Designing a minibinder for a STAS domain protein

The target is a STAS domain-containing protein from a Gammaproteobacteria bacterium, and the sequence used may be just one domain of it.

Target sequence: MSGIDDADCISAMNSQLSEGAVTRAEIVRTGEARYQVSGDLVFATVPALLQKAAPLLAQSRVVTLDLAAVGHCDSAGLALLLEWVATGASVGQRISFLNIPEALVGIARLSNAESLLPTA

Starting minibinder, 90 residues: SVDDLSEEELNRLAELFFKELGKEVKDEFKGKSEKEREKIVEKAFDKLEKEPKYSKAVKKLEEESPGFKKYFIKLFLTYMNLLEFFEELQ

Computed backbone of the complex, before any changes:
């Protein structure tokens, strides 16, 4: 690590990760009980996604959320998945996730929350 | 573009706001009901959003997604409740 200054490393990472801006999070229905989530699941995008998803997910008693098209994610992404599970449980809805990004699996393990994420 | 706050800057400020909110409410949260916690968080949110550091970011996020505050607080409460749950198990 001695060959890279902190400022240079941070600048390069930010340029690579942030170039082209944060991608808006979206959710679309792809089947009767299946939805695809796409874009970045980060603090700026997750509240809007949660709002958009609420009426959409309320249409199904069994919900499978496919995360294969999710880009960057952080702790807000984990909180989103857990909020969906909690909301579903309160109304008798069954929530399952497909293709949880490895970054979110890692965050879930560090937070001891991995067992709370139903997978299909 | 030429906006004062890029989407990257908005996300970083939102993340920092989330963390500062946690610091603001942590000592007051213990032993509180769900309704009490919600009020504590709303009060802290209102206090923090007035700071010059956060005011533009929060305003822009609310304009882009009406109801941002409501859903941000919902997300925050879920996250904080889970952190407490796991601390009690360990």
């Amino acid at each position: 690590m001695s060959g890279i200054d902190d400022a240079d490393c941070i600048s390069a990472m930010n340029s690579q990760l942030s170039e082209g801006a944060v991608t808006r999070a979206e959710i679309v229905r792809t089947g009767e009980a299946r939805y695809q989530v796409s874009g970045d699941l980060v603090f700026a995008t997750v509240p809007a996604l949660l709002q958009k998803a609420a009426p959409l997910l309320a249409q199904s008693r069994v919900v499978t959320l496919d995360l294969a098209a999710v880009g960057h994610c952080d702790s807000a992404g984990l909180a989103l998945l857990l909020e969906w599970v909690a909301t579903g449980a309160s109304v008798g809805q069954r929530i399952s996730f497909l293709n949880i990004p490895e970054a979110l699996v890692g965050i879930a393990r560090l937070s001891n929350a991995e067992s709370l994420l139903p997978t299909a | 573009s030429v906006d004062d706050l890029s989407e990257e800057e908005l996300n970083r400020l939102a993340e920092l706001f989330f963390k500062e909110l946690g610091k603001e409410v942590k000592d007051e949260f213990k032993g509180k009901s769900e309704k009490e916690r919600e009020k504590i968080v709303e009060k802290a949110f209102d206090k923090l959003e007035k700071e010059p550091k956060y005011s533009k970011a929060v305003k822009k996020l609310e304009e882009e997604s009406p109801g941002f505050k409501k859903y941000f607080i919902k997300l925050f409460l879920t996250y904080m409740n889970l952190l407490e749950f796991f601390e009690e198990l360990q």

The target's site combines loop residues, including Val22, Phe43 and Ala44, with helical surfaces bearing Pro47, Gln51, Ala79, Leu82 and Glu83. The binder initially faces it mainly with helices 1 and 4. All structures and binding outcomes here are computed predictions, and none comes from an assay. Each design adds mutations to the template, meaning the best binder so far, and is compared with it.

1. What does p.Phe18Leu/p.Phe86Tyr, in helices 1 and 4, do to the starting binder? Result: computed binding goes down, and neither mutation is kept. Leu18 still lies against target Phe43, but Tyr86 leaves target Asn112, Ala113 and Leu116 for Leu110. The binder shifts, and its Asn11 loses hydrogen bonds to the backbone of target Phe43 and Ala44. Either mutation could be responsible.

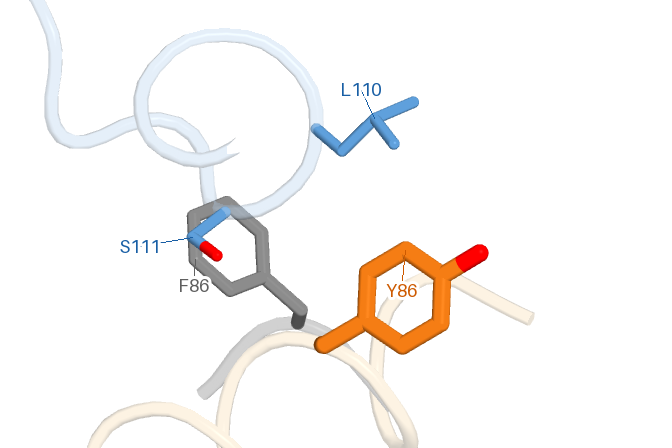
p.Phe86Tyr near target Leu110 and Ser111, with the old binder laid onto the new pose; in close-ups the old side chain is gray, the new orange and the target blue. In every panel, a dashed line is a polar contact in that particular model; a bond that most other predictions lack is treated as absent in the text.

2. How does p.Phe86Leu fare on its own? Result: predicted binding is improved, and this becomes the template. Late in helix 4, the phenylalanine rests on target Asn112, Ala113 and Leu116, whereas leucine rests on Ser111 and Asn112. A smaller nonpolar side chain may fit this edge more comfortably.

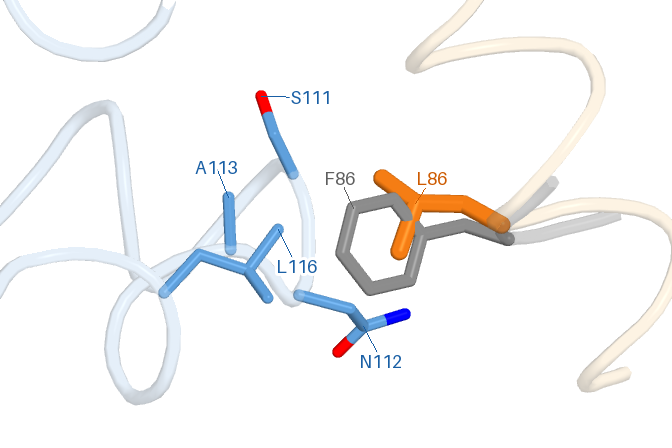
p.Phe86Leu with target Ser111, Asn112, Ala113 and Leu116.

3. What follows from p.Tyr79Glu, in the middle of helix 4? Result: the calculation disfavors it, so Tyr79 stays. The tyrosine covers target Ala79, while glutamate only grazes that residue and Ser75. A carboxylate is probably a poor substitute for a ring beside a nonpolar methyl group.

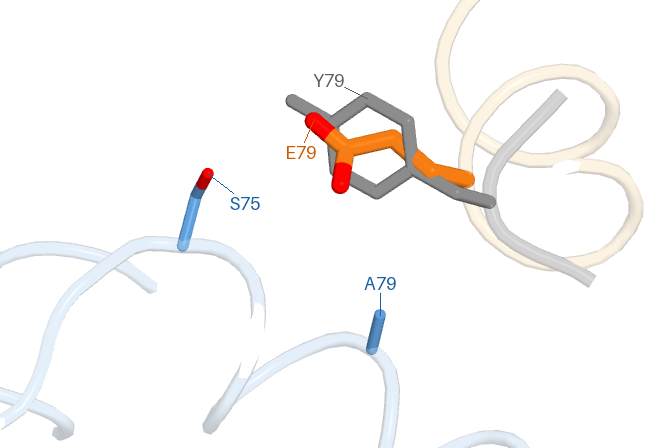
p.Tyr79Glu with target Ser75 and Ala79.

4. And if helix 3 changes too, in p.Leu61Met/p.Tyr79Glu? Result: computed binding falls sharply, and the pair is dropped. Met61 hardly reaches target Ala44, which the leucine packs against. New hydrogen bonds, from Glu79 to target Ser75 and from binder Ser65 to target Gln51, do not rescue the design. The loss exceeds that of Glu79 alone, suggesting that methionine adds a cost in this setting.

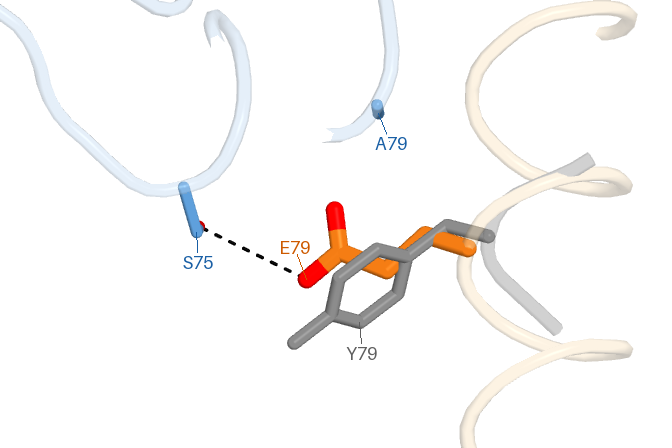
p.Tyr79Glu beside target Ser75 and Ala79.

5. What happens with p.Leu10Ala in helix 1? Result: predicted binding is reduced, and Leu10 is retained. Neither side chain touches the target consistently, yet the pose moves and neighboring Asn11 loses its hydrogen bonds to the backbone of target Phe43 and Ala44. Leucine may help hold helix 1 in position from within the binder.

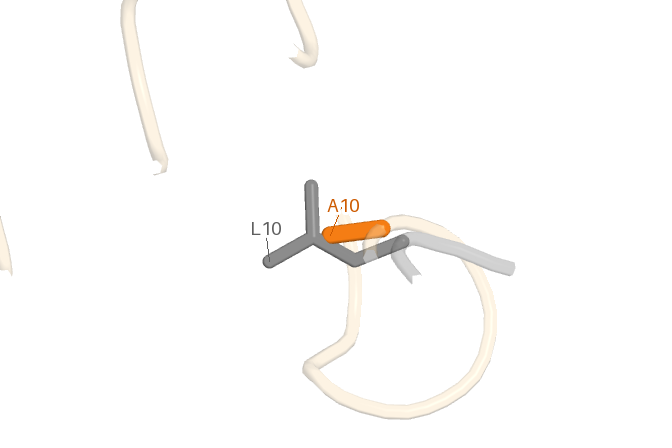
p.Leu10Ala, with the old binder laid onto the new pose and no target residue near enough to draw.

6. How does the calculation treat p.Phe18Met in helix 1? Result: it is strongly disfavored and discarded. Methionine still meets target Phe43, but the binder moves. Helix 4 picks up some packing, while binder Glu15 comes off target Phe43, Leu61 off target Ala44 and Thr78 off target Glu83. A flexible chain may brace this arrangement less well than a flat ring.

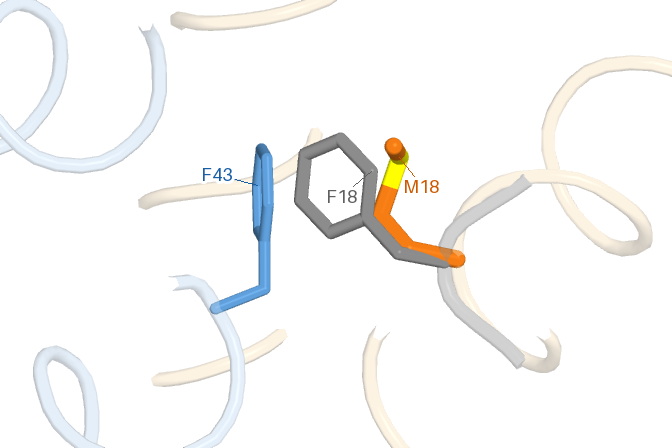
p.Phe18Met with target Phe43, the old binder laid onto the new pose.

7. What about p.Phe18Trp/p.Ser65Asn, in helix 1 and the loop before helix 4? Result: computed binding goes up, and both enter the template. In a shifted pose, Trp18 keeps target Phe43, hydrogen-bonds to its backbone and extends to Val46, Pro47 and Ala76. Asn65 only brushes target Ala48 and Gln51, whereas serine packs on Ala48. The broader ring is a plausible source of the gain, but it is not tested alone.

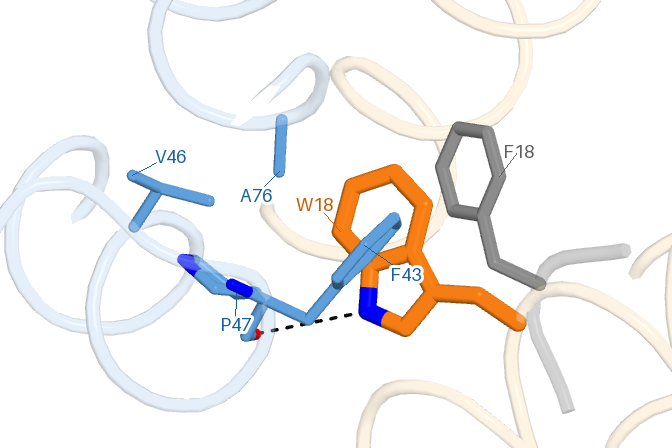
p.Phe18Trp with target Phe43, Val46, Pro47 and Ala76.

8. Where does p.Leu75Gln, in helix 4, lead? Result: predicted binding is greatly reduced, and the template stands. Leu75 nestles among target Val46, Pro47, Ala79 and Leu80. With glutamine, the calculation cannot place the binder reliably, so no new contacts can be described. Burying a polar amide among these hydrophobic residues is likely costly.

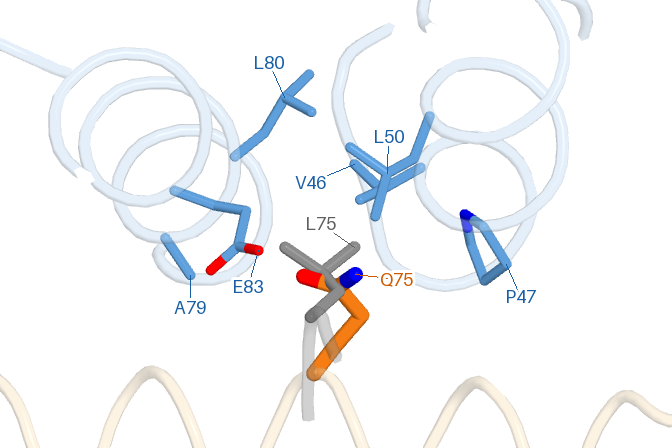
p.Leu75Gln with target Val46, Pro47, Leu50, Ala79, Leu80 and Glu83.

9. What comes of p.Glu8Lys/p.Leu61Met, in helices 1 and 3? Result: the pair is favored by the calculation and carried forward. Glu8 skims target Gly20, while Lys8 skims Glu19, where a positive charge could be more welcome. Leu61 has no lasting contact in this template, and Met61 lightly touches target Ala44 and Ala48. Such faint contacts explain little, and neither mutation can claim the gain.

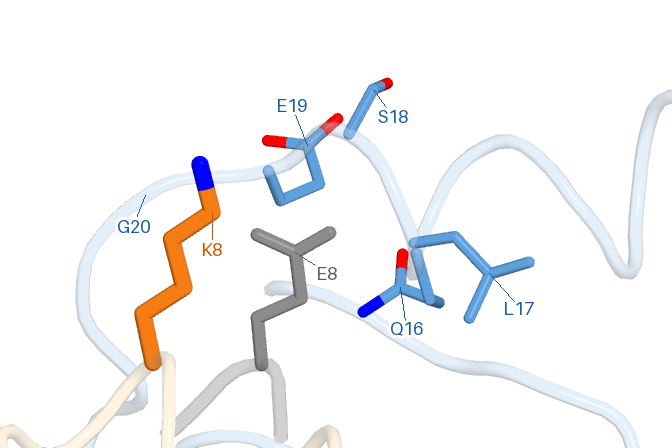
p.Glu8Lys with target Gln16, Leu17, Ser18, Glu19 and Gly20.

10. What is the effect of p.Tyr71Arg/p.Gln90Glu, in helix 4 and at the binder's end? Result: computed binding drops steeply, and both are rejected. Tyr71 lies on target Leu50, Gln51 and Ala54. Arginine keeps Leu50 and Gln51 and hydrogen-bonds to Gln51 and the Pro47 backbone, but binder Trp18 loses target Val46, Pro47 and its bond to Phe43. Position 90 makes no regular contact either way. The new polar bonds may not repay the disturbance nearby.

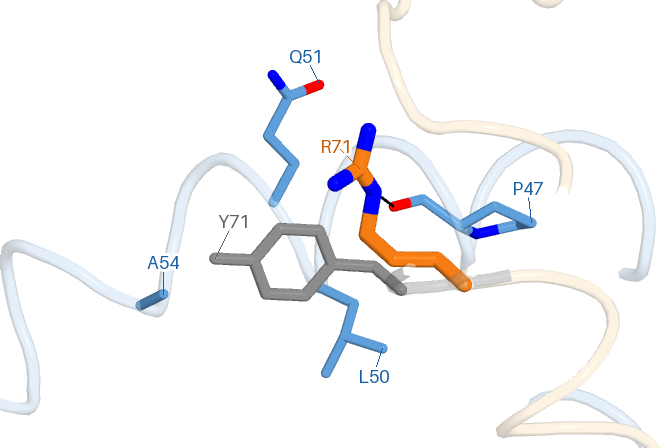
p.Tyr71Arg with target Pro47, Leu50, Gln51 and Ala54.

11. How does p.Glu15Leu in helix 1 turn out? Result: there is a large fall in predicted binding, so Glu15 remains. Both side chains pack against target Phe43, and the contacts do not explain the loss. Putting a hydrophobic residue beside an aromatic ring evidently guarantees nothing.

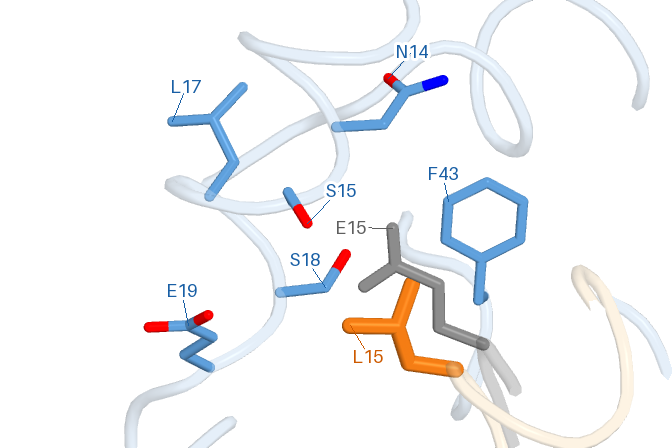
p.Glu15Leu with target Asn14, Ser15, Leu17, Ser18, Glu19 and Phe43.

12. What of p.Glu15Trp/p.Phe68Asn, in helices 1 and 4? Result: the calculation heavily disfavors the pair, which is set aside. The binder docks differently: position 15 leaves target Phe43 for Leu82, Val85, Ala86 and Leu116, and position 68 leaves target Pro47 to hover near Leu110, Ser111 and Asn112. Losing the ring on proline or adding bulk at 15 could each unseat the previous pose.

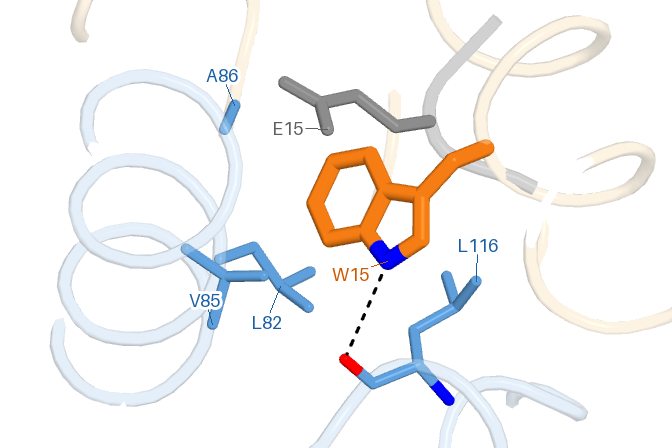
p.Glu15Trp with target Leu82, Val85, Ala86 and Leu116, the old binder laid onto the new pose.

13. What does p.Leu82His do in helix 4? Result: computed binding goes down, and the leucine is kept. The binder's Leu82 contacts target Leu78, whereas histidine contacts the target's Leu82 in an altered pose. Binder Trp18 gains target Ala79 but gives up Val46 and its bond to Phe43. A polar ring probably suits this leucine-lined surface less well.

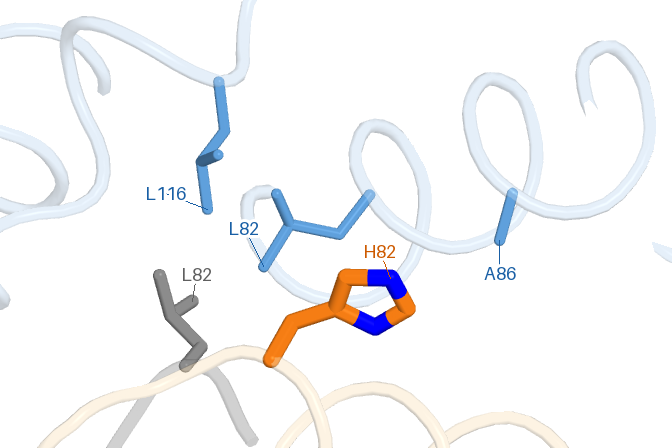
p.Leu82His with target Leu82, Ala86 and Leu116, the old binder laid onto the new pose.

14. What happens when helix 1 takes p.Ala14Leu? Result: predicted binding is improved, giving a new template. Both residues sit on target Phe43 and Ala44, but leucine may fill the space better. As the pose adjusts, binder Asn11 leaves target Val22, packs on Phe43 and hydrogen-bonds to its backbone and to Asp74. Binder Trp18 loses target Val46 and its own bond to Phe43, so that bond appears dispensable.

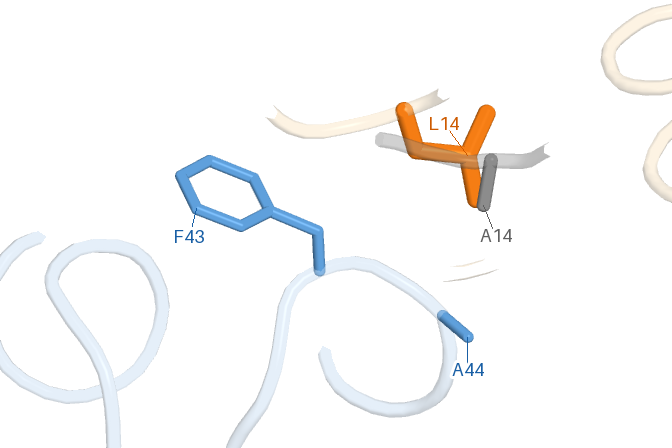
p.Ala14Leu with target Phe43 and Ala44.

15. How does p.Tyr79Glu/p.Phe85Glu, both in helix 4, compare? Result: predicted binding is essentially unchanged, and the template stays. Glu79 keeps target Ala79 but loses the tyrosine's contact with Leu78, and position 85 has no stable contact before or after. Binder Glu15 now lies near target Asp74, a like charge. Either the newer template or Glu85 might offset the cost seen earlier with Glu79.

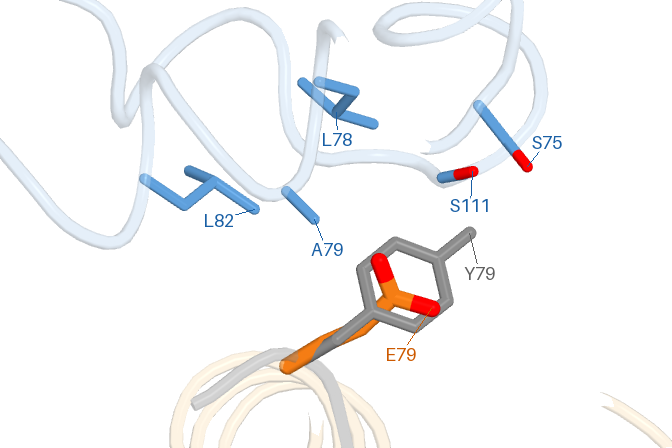
p.Tyr79Glu with target Ser75, Leu78, Ala79, Leu82 and Ser111.

16. What changes with p.Gly67Lys/p.Phe72Met, in the loop and helix 4? Result: computed binding holds about level, and neither is adopted. Lys67 packs on target Gln51, which glycine scarcely reaches, and binder Asn65 gains a hydrogen bond there. Met72 only grazes target Phe43 and Pro47, giving up the ring's packing on proline, and binder Glu15 again nears target Asp74. Gains and losses may cancel.

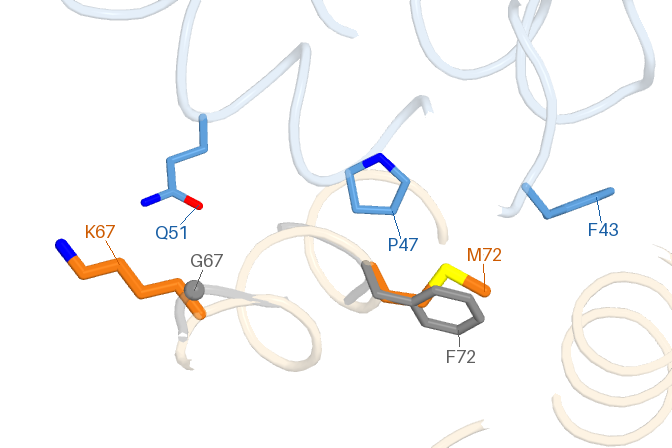
p.Gly67Lys/p.Phe72Met with target Phe43, Pro47 and Gln51.

17. Where does p.Trp18Ile in helix 1 take the design? Result: predicted binding is much reduced, and Trp18 stays. Tryptophan spans target Phe43 and Ala79, while isoleucine reaches only Phe43. The pose shifts, pulling binder Glu7 off target Val22 and binder Lys8 off target Gly20. As with methionine, a nonaromatic side chain seems unable to hold helix 1 in place.

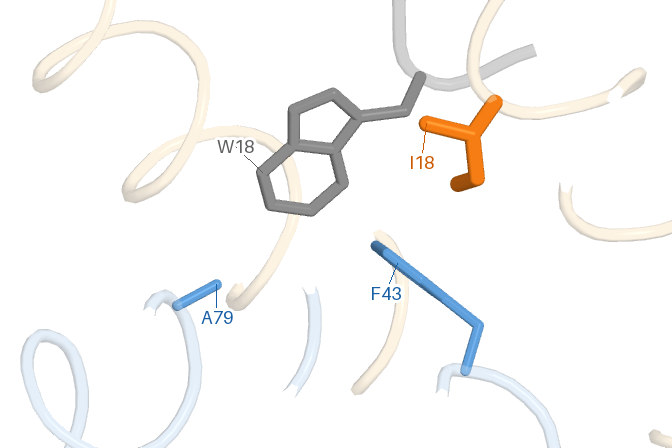
p.Trp18Ile with target Phe43 and Ala79.

18. What does p.Tyr71Leu/p.Tyr79Glu bring to helix 4? Result: the pair is disfavored by the calculation and is not kept. Leu71 preserves the tyrosine's contacts with target Pro47, Leu50 and Gln51, but Glu79 merely skims target Leu78, Ala79 and nearby residues. Binder Phe72 loses target Pro47, and binder Leu75 loses target Leu80. Removing both rings may loosen the helix's fit, though their shares cannot be separated.

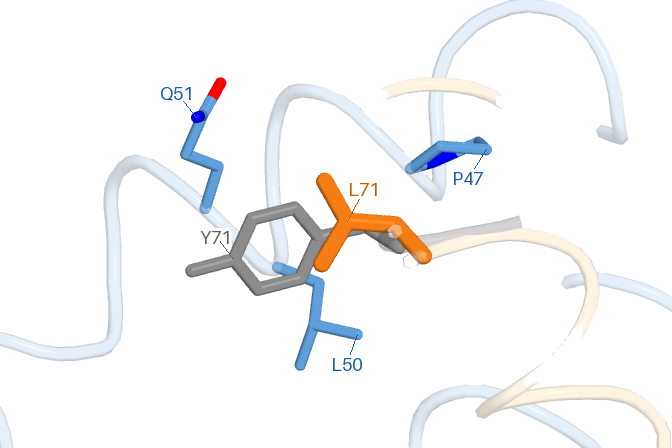
p.Tyr71Leu with target Pro47, Leu50 and Gln51.

The best binder overall is design 14, carrying p.Glu8Lys/p.Ala14Leu/p.Phe18Trp/p.Leu61Met/p.Ser65Asn/p.Phe86Leu. Its computed binding is far above that of the start, and its interface is predicted with confidence.

Final sequence: SVDDLSEKELNRLLELFWKELGKEVKDEFKGKSEKEREKIVEKAFDKLEKEPKYSKAVKKMEEENPGFKKYFIKLFLTYMNLLEFLEELQ

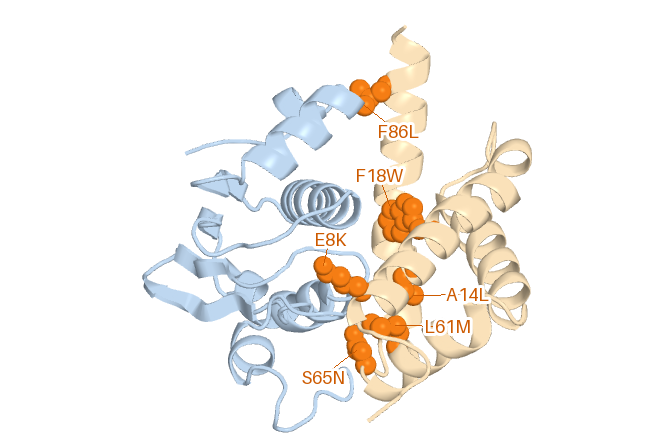
The whole final complex, with the target pale blue, the binder pale orange and side chains that differ from the start as orange spheres.

So what does this target want? Around target Phe43 and Ala44, the predictions favor a large aromatic residue at binder position 18, leucine over alanine at 14 and glutamate over leucine at 15. Binder Asn11 supplies hydrogen bonds to that loop's backbone, and Leu10 is worth keeping even without a steady target contact.

Along helix 4, the predictions favor leucine at 75 for the hydrophobic patch around target Val46 and Leu80, and leucines at 82 and 86 toward the edge. The best design also keeps rings at 68, 71 and 72 against target Pro47, and Tyr79 over target Ala79, although replacements at 72 and 79 are tolerated in some pairs. Its Lys8, Met61 and Asn65 arrive only with partners, so their individual value is uncertain.

The calculation counsels against nonaromatic residues at 18, polar ones at 75 or 82, and trading nonpolar packing for an extra hydrogen bond.